The target is a bacterial YbjN domain-containing protein.

Target sequence: MKGLSKGSLFFCALLSAAAGPAFADALIDATKPERLYEIARGFGSAELDKDSQGDPRITGRIEGTKYGIYFYGCVKGADCDDIQFSASWSGPKVSLEKINDWNRTKRFGKAYLDKDGDPNLEMEVNLDYGVSAKNIEDSFNWWTKALKEYKKVVLEE

Starting minibinder: MLLKEIFANPENKEKYKEIKEVVKELRKKYANSGLNPRERYKKIYREVREKFPGFKEVVRVAFREMMIRQ

Here is the predicted structure of the unmutated complex.
Amino acid sequence: MKGLSKGSLFFCALLSAAAGPAFADALIDATKPERLYEIARGFGSAELDKDSQGDPRITGRIEGTKYGIYFYGCVKGADCDDIQFSASWSGPKVSLEKINDWNRTKRFGKAYLDKDGDPNLEMEVNLDYGVSAKNIEDSFNWWTKALKEYKKVVLEE
Amino acid sequence: MLLKEIFANPENKEKYKEIKEVVKELRKKYANSGLNPRERYKKIYREVREKFPGFKEVVRVAFREMMIRQ
Repeated sequence: MKGLSKGSLFFCALLSAAAGPAFADALIDATKPERLYEIARGFGSAELDKDSQGDPRITGRIEGTKYGIYFYGCVKGADCDDIQFSASWSGPKVSLEKINDWNRTKRFGKAYLDKDGDPNLEMEVNLDYGVSAKNIEDSFNWWTKALKEYKKVVLEE
Repeated sequence: MLLKEIFANPENKEKYKEIKEVVKELRKKYANSGLNPRERYKKIYREVREKFPGFKEVVRVAFREMMIRQ
């Protein structure tokens, strides 16, 4: 009756060590929108649906701010190459000078006013050939930071 | 894939030229379609990919170069 408890303790320790490295080696690309959806849910509410062209799209909220992820390079709604994080606001009035200053001084996020004069923020992420899950999570970290900073300095919220 | 790699392969070089001409035609076709810029880009890209099956990388390079050169 003595061998059962020692085997269980060693088995648990080995399982913990083995799991981490194998998962870190997996590559993610834009052909697997469900994987990006799973990651998005770690940053706030998210839904996976399709855009007007039938391509994958994620919509969600990060710290209360609505955003979308659009999938590009798709054929028949699949086999996509890259993604674009996107947010837009209706109502705020923002000068072109403030938009230009954002683009001149910030690394992440392209700012512009659309044809209706509404401010927009977009961030392109190439995923062709795959990246680690950690790389994707870090793109979400940068997007989160960009959203917060844009609201503060461009939208003056 | 790099532009110089396209030009080093005769088949890819010829497809690259054909792809650019098709993109120009489709941009003209959809110029007054009522599509927003995202929808228009996606529609043109899809039609080009369907017209040139097996040349995904050449299409991607052509789209990148035409955007930079426009």

All structures and binding outcomes described here are computed predictions, not measurements.

## Round 1: R60K

Arg60, on the binder's fourth helix, forms salt bridges with the target's Asp81 and Asp128 and rests against the latter. With the replacement R60K, the design is expected to be a stronger binder and becomes the current lead. Lys60 keeps the positive charge but only the bridge to Asp128, so the contacts alone do not explain the gain.

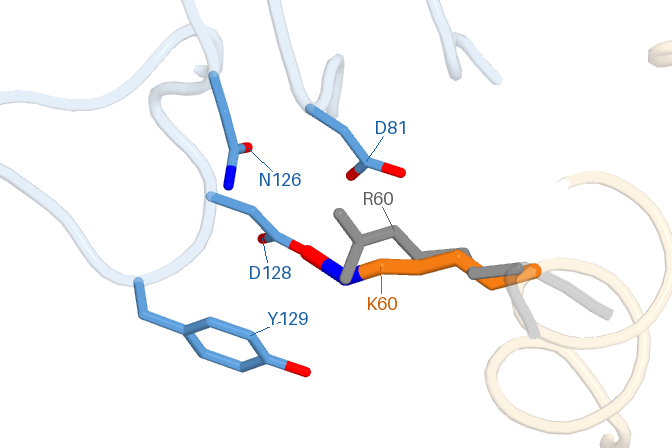
R60K, with the old side chain in gray, the new one in orange, and target residues Asp81, Asn126, Asp128 and Tyr129 in blue. Throughout, dashed lines are the polar contacts of just the one model drawn; the text goes by what most predictions agree on, which may be fewer bonds.

## Round 2: R38L+K60N

Arg38, on the binder's third helix, lies against the target's Tyr70 and Tyr72, hydrogen-bonds to Tyr72, Gln84 and Ser86, and pairs with Glu122. The binder's Lys60 pairs with target Asp128. R38L+K60N comes out far behind the current lead in the prediction. No reliable bound arrangement emerges. Removing positive charges that face acidic residues is a plausible cause, but the two replacements cannot be judged separately.

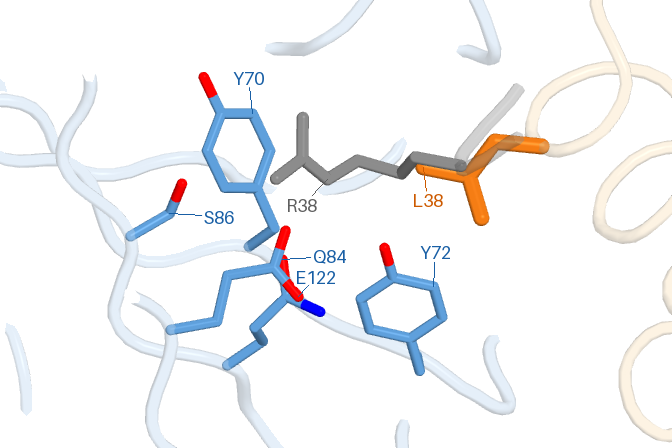
R38L beside target residues Tyr70, Tyr72, Gln84, Ser86 and Glu122.

## Round 3: R46H

R46H changes an arginine on the binder's third helix that hydrogen-bonds to the target's Gln53. The variant comes out ahead in the prediction and takes over as the current lead. His46 rests against Gln53 and hydrogen-bonds to target Asp55. A compact, polar ring may suit this spot better than a long, flexible chain.

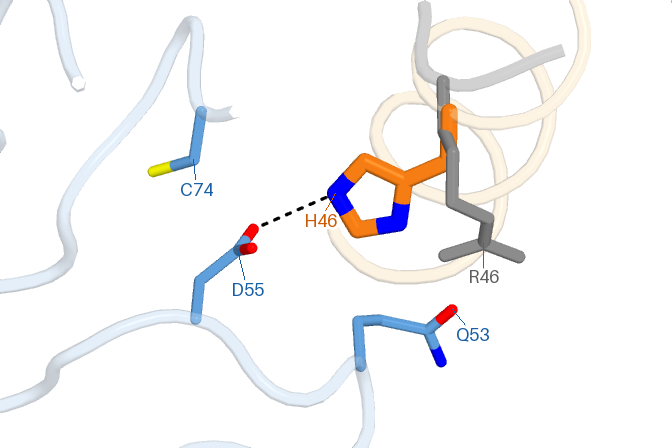
R46H with target residues Gln53, Asp55 and Cys74.

## Round 4: K42M+Y45I

On the binder's third helix, Lys42 forms salt bridges with the target's Asp51 and Asp55, lies along Gln53 and Tyr72, and hydrogen-bonds to the Phe71 backbone. Nearby, the binder's Tyr45 covers target Gly73 and bonds to its backbone. K42M+Y45I is expected to be a much weaker binder than the current lead. The complex cannot be modelled with confidence. Loss of the lysine's charge is a likely contributor, although the isoleucine may also play a part.

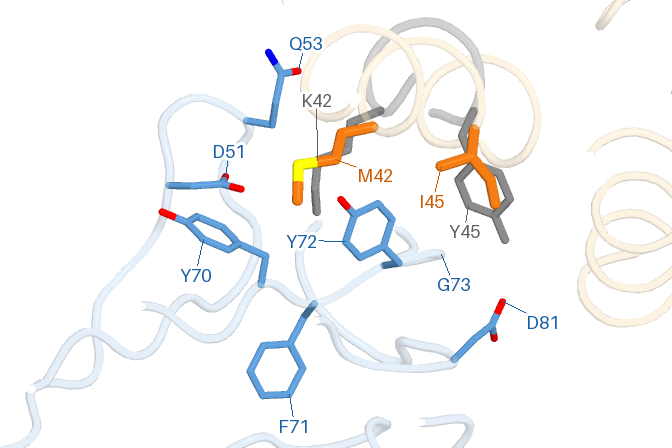
K42M+Y45I among target residues including Asp51, Gln53, Phe71, Tyr72 and Gly73.

## Round 5: H46Y

The binder's His46 touches the target's Gln53 and hydrogen-bonds to Asp55. With H46Y, the design falls far behind in the prediction. Tyr46 keeps the bond to Asp55, presses against the target's Asp55, Cys74 and Val75, and bonds to the Gly77 backbone. Elsewhere, however, binder Arg38 loses its salt bridge to target Glu122. The larger ring may shift the binder, gaining local contacts at the cost of a more valuable one.

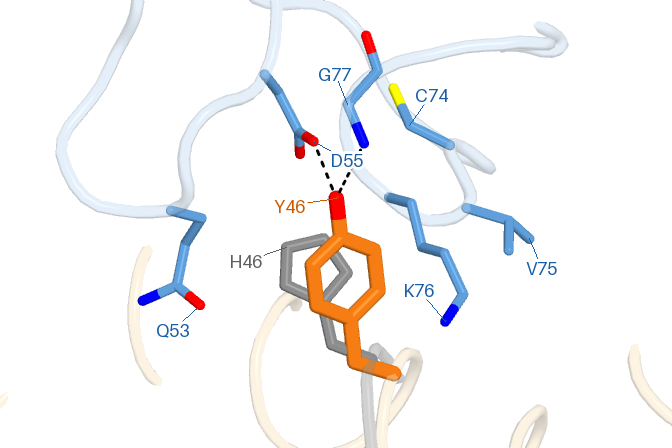
H46Y with target residues Gln53, Asp55 and Cys74 through Gly77.

## Round 6: Y45F

Y45F removes the hydroxyl from the binder's Tyr45, which sits on target Gly73 and hydrogen-bonds to its backbone. The prediction is about level, and the current lead stays. Phe45 still covers Gly73. The binder's Lys42 and Lys56 gain contact with target Asp51 and Val75, respectively, while its Glu57 loses a hydrogen bond to target Tyr129. The hydroxyl appears to contribute little.

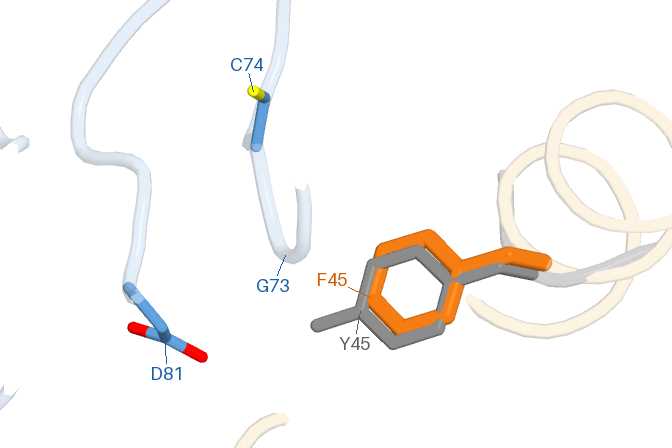
Y45F beside target residues Gly73, Cys74 and Asp81.

## Round 7: R38I

R38I puts a branched hydrocarbon in place of the binder's Arg38, which lies on the target's Tyr70 and Tyr72 and bonds to Tyr72, Gln84, Ser86 and Glu122. The result is expected to be a much weaker binder. Ile38 only grazes Tyr72 and Gln84. It probably lacks both the reach and the polar end needed to engage these strands of the target.

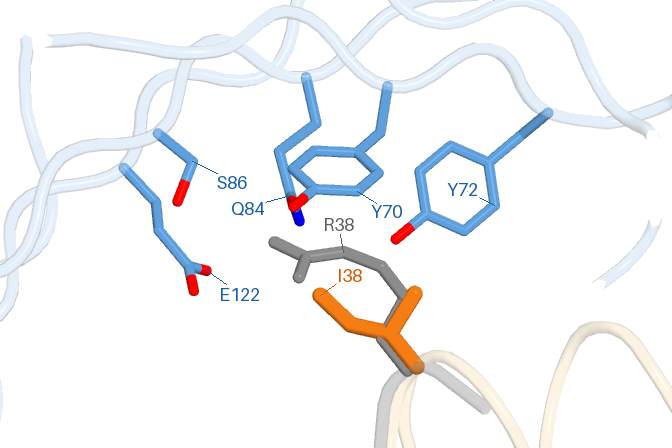
R38I with target residues Tyr70, Tyr72, Gln84, Ser86 and Glu122.

## Round 8: R38F

The same binder arginine, spanning the target's tyrosines and its Gln84, Ser86 and Glu122, becomes an aromatic residue in R38F. This design comes out behind the current lead in the prediction. Phe38 lies against target Asp51, Tyr70 and Tyr72, but the hydrogen bonds and salt bridge are gone. Retained packing may explain why the setback is smaller than with isoleucine.

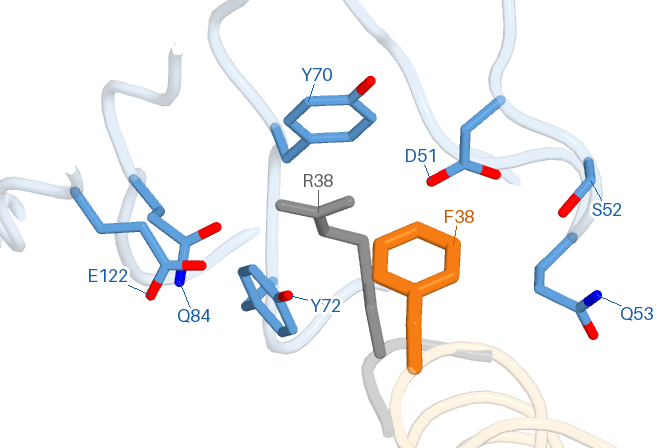
R38F among target residues including Asp51, Tyr70, Tyr72, Gln84 and Glu122.

## Round 9: K42V

K42V alters only the binder's Lys42, the partner of target Asp51 and Asp55, which also contacts Gln53, Tyr72 and the Phe71 backbone. The prediction puts it far behind. Val42 touches only Gln53. Binder Arg38 leaves the target's Gln84, Ser86 and Glu122 to pair with Asp51, and the backbone of binder Lys43 bonds to target Gln53. Lys42 thus seems both to satisfy the aspartates and to help keep Arg38 in place.

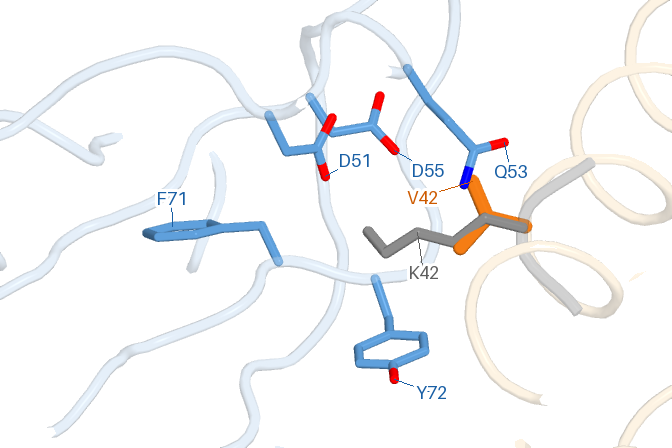
K42V with target residues Asp51, Gln53, Asp55, Phe71 and Tyr72.

## Round 10: R38Y+E39Y

The binder's Arg38 holds its network around target Tyr72 and Glu122, whereas its neighbour Glu39 only brushes target Ser52 and Gln53. With R38Y+E39Y, a much weaker binder is expected. Tyr38 touches and hydrogen-bonds to Glu122, and Tyr39 leans on Gln53. Binder His46 trades target Asp55 for Val75 and the Lys76 backbone, while binder Tyr45 bonds to target Asp81. A neutral hydroxyl is probably a poor substitute for arginine's charge, though Tyr39 may share responsibility.

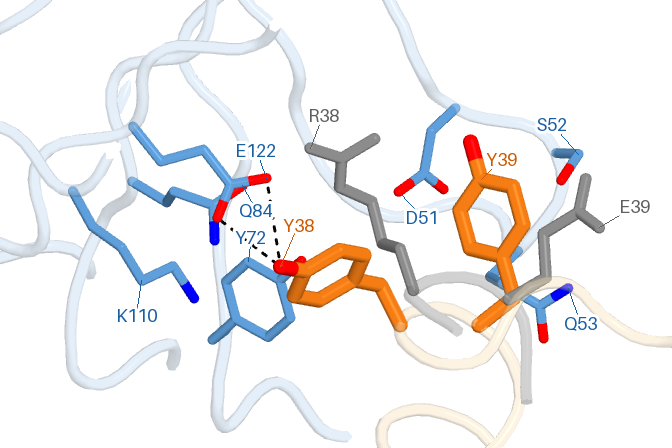
R38Y+E39Y among target residues including Ser52, Gln53, Tyr72 and Glu122.

## Round 11: E39D+R49L

On the binder's third helix, Glu39 makes marginal contact with the target's Ser52 and Gln53, and Arg49 rests on target Val75. E39D+R49L comes out ahead in the prediction, and both replacements enter the current lead. Asp39 hydrogen-bonds to Ser52, while Leu49 keeps the contact with Val75.

Elsewhere, binder Glu57 no longer sits near the like charge of target Asp128 or bonds to target Tyr129, which now bonds to the backbone of binder Met1. The binder's Lys42 adds packing against target Asp51, and its Tyr45 adds a bond to the target's Cys74 backbone. The shorter acid may fit the serine better, and leucine is a natural partner for valine, but neither replacement can be credited alone.

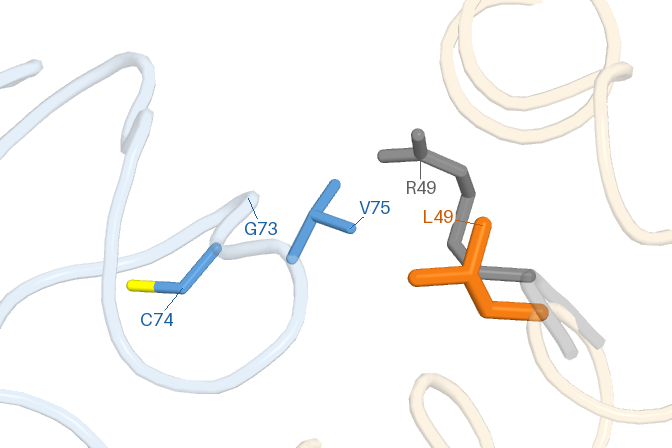
R49L beside target residues Gly73, Cys74 and Val75.

## Round 12: Y45D

The binder's Tyr45 now covers target Gly73 and hydrogen-bonds to the backbones of Gly73 and Cys74. Y45D is expected to give a weaker binder than the current lead. Asp45 scarcely reaches either residue, and new packing elsewhere, against the target's Gln53 and Asp81, does not compensate. A short, charged side chain probably covers this loop poorly and is costly to withdraw from water.

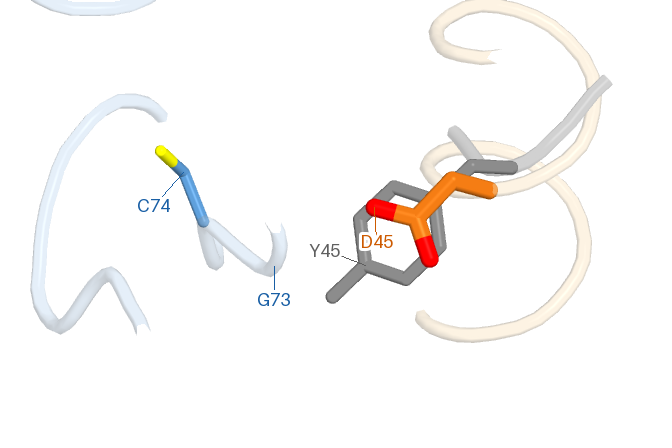
Y45D with target residues Gly73 and Cys74.

## Round 13: Y45M+L49Y

Y45M+L49Y changes two binder residues facing one target loop: Tyr45, at Gly73 and Cys74, and Leu49, at Val75. The pair comes out behind in the prediction. Met45 still touches Gly73 but makes no backbone bonds, Tyr49 spreads across Gly73, Cys74 and Val75, and binder Lys56 gains a salt bridge to target Asp79. These contacts do not clearly explain the decline, which could stem from either replacement.

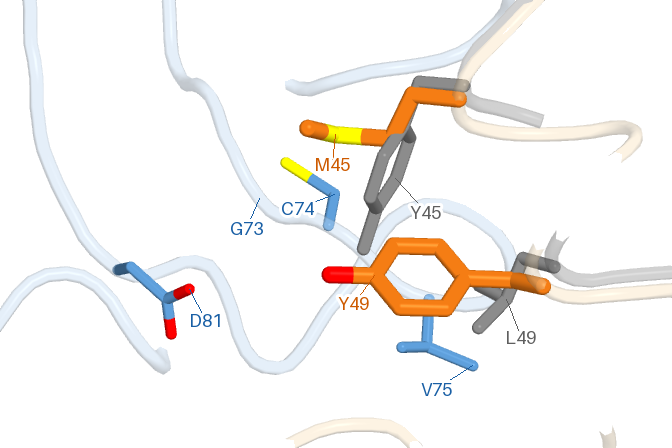
Y45M+L49Y with target residues Gly73, Cys74, Val75 and Asp81.

## Round 14: K56Y

Lys56, on the binder's fourth helix, pairs with the target's Asp81, touches Val75 and hydrogen-bonds to the backbones of Gly73 and Asp79. K56Y is expected to bind about as well as the current lead and is not carried forward. Tyr56 keeps only the Val75 contact. Binder Lys60, however, leaves target Asp128 to take over the backbone bonds and lie against Asp81, which probably offsets the loss.

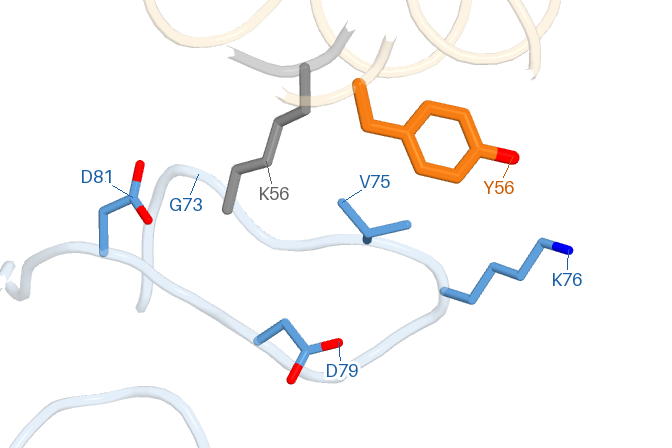
K56Y with target residues Gly73, Val75, Lys76, Asp79 and Asp81.

## Round 15: Y45L

Y45L places an aliphatic side chain where the binder's Tyr45 meets target Gly73 and Cys74. The prediction shows essentially no change, so the current lead stands. Leu45 rests on Gly73 without backbone bonds. The binder's Asp39 and His46 gain contact with target Gln53, and its Lys56 exchanges its polar contacts for a salt bridge to target Asp79. Nonpolar cover of Gly73 seems adequate here even without a ring.

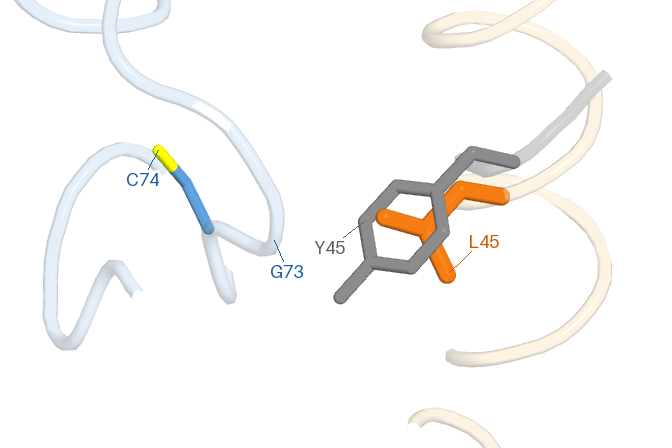
Y45L beside target residues Gly73 and Cys74.

## Round 16: R38V

In the current lead, Arg38 lies on the target's Tyr70, hydrogen-bonds to Tyr72, Gln84 and Ser86, and pairs with Glu122. With R38V, the design is expected to be a weaker binder. Val38 retains only the Tyr70 contact. Binder Lys56 also loses its polar contacts, and binder Arg69 approaches the like charge of target Lys110. Again, the missing arginine network is the likely main cause.

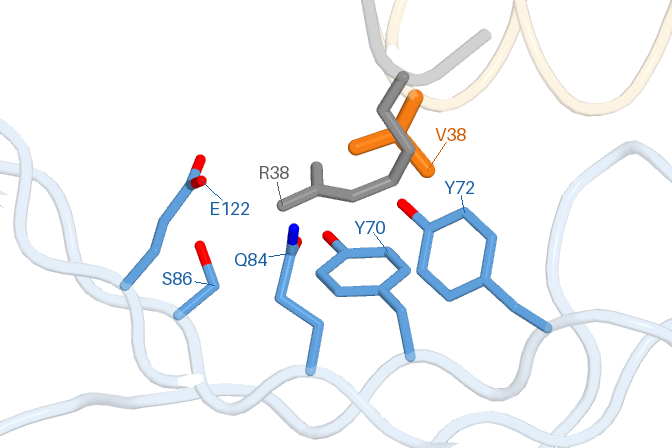
R38V with target residues Tyr70, Tyr72, Gln84, Ser86 and Glu122.

## Round 17: Y45F

Y45F returns, this time in a binder whose Tyr45 bonds to the backbones of both target Gly73 and Cys74. It comes out about even in the prediction and is not kept. Phe45 stays on Gly73, and binder Glu57 again lies near the like charge of target Asp128. As before, covering the loop appears to matter more than bonding to it.

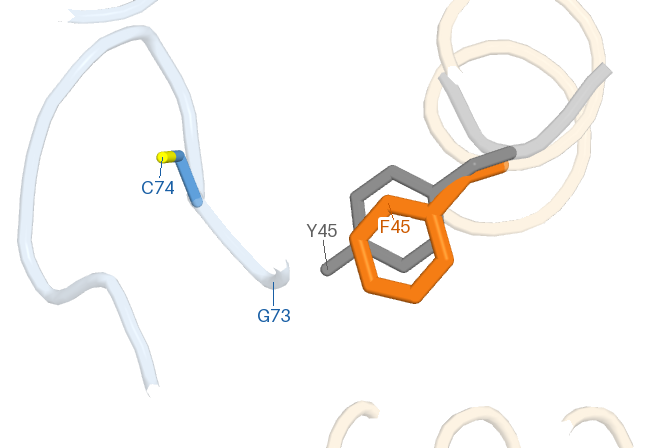
Y45F with target residues Gly73 and Cys74.

## The resulting design

The best design overall is the lead from round 11: MLLKEIFANPENKEKYKEIKEVVKELRKKYANSGLNPRDRYKKIYHEVLEKFPGFKEVVKVAFREMMIRQ

It carries E39D+R46H+R49L+R60K, has a confidently modelled interface, and is expected to be a much stronger binder than the starting design.

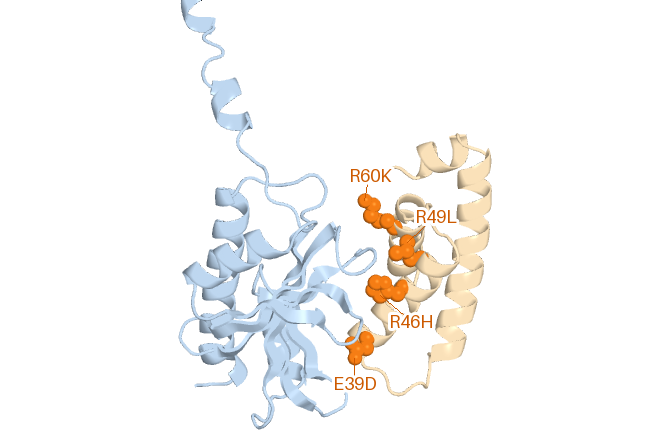
The whole final complex, with the target in pale blue, the binder in pale orange, and side chains that differ from the start as orange spheres.

## What this target wants

The predictions favor an interface carried by two long, positive side chains on the binder's third helix. Arg38 reaches past the target's tyrosines to Gln84, Ser86 and Glu122, and Lys42 joins the target's Asp51 and Asp55. Every variant that replaces either is predicted to bind more weakly.

Around them, the predictions favor a compact histidine at binder position 46 and a sizeable, largely nonpolar residue at 45, where tyrosine, phenylalanine and leucine serve about equally over target Gly73. The binder's Asp39 and Leu49, facing target Ser52 and Val75, are favored as a pair. On the fourth helix, lysine is preferred to arginine at 60, and position 56 tolerates tyrosine, apparently because Lys60 can step in.

The predictions argue against uncharged replacements at binder positions 38 and 42, a short acid at 45, and a bulky tyrosine at 46, whose added contacts come with the loss of Arg38's salt bridge.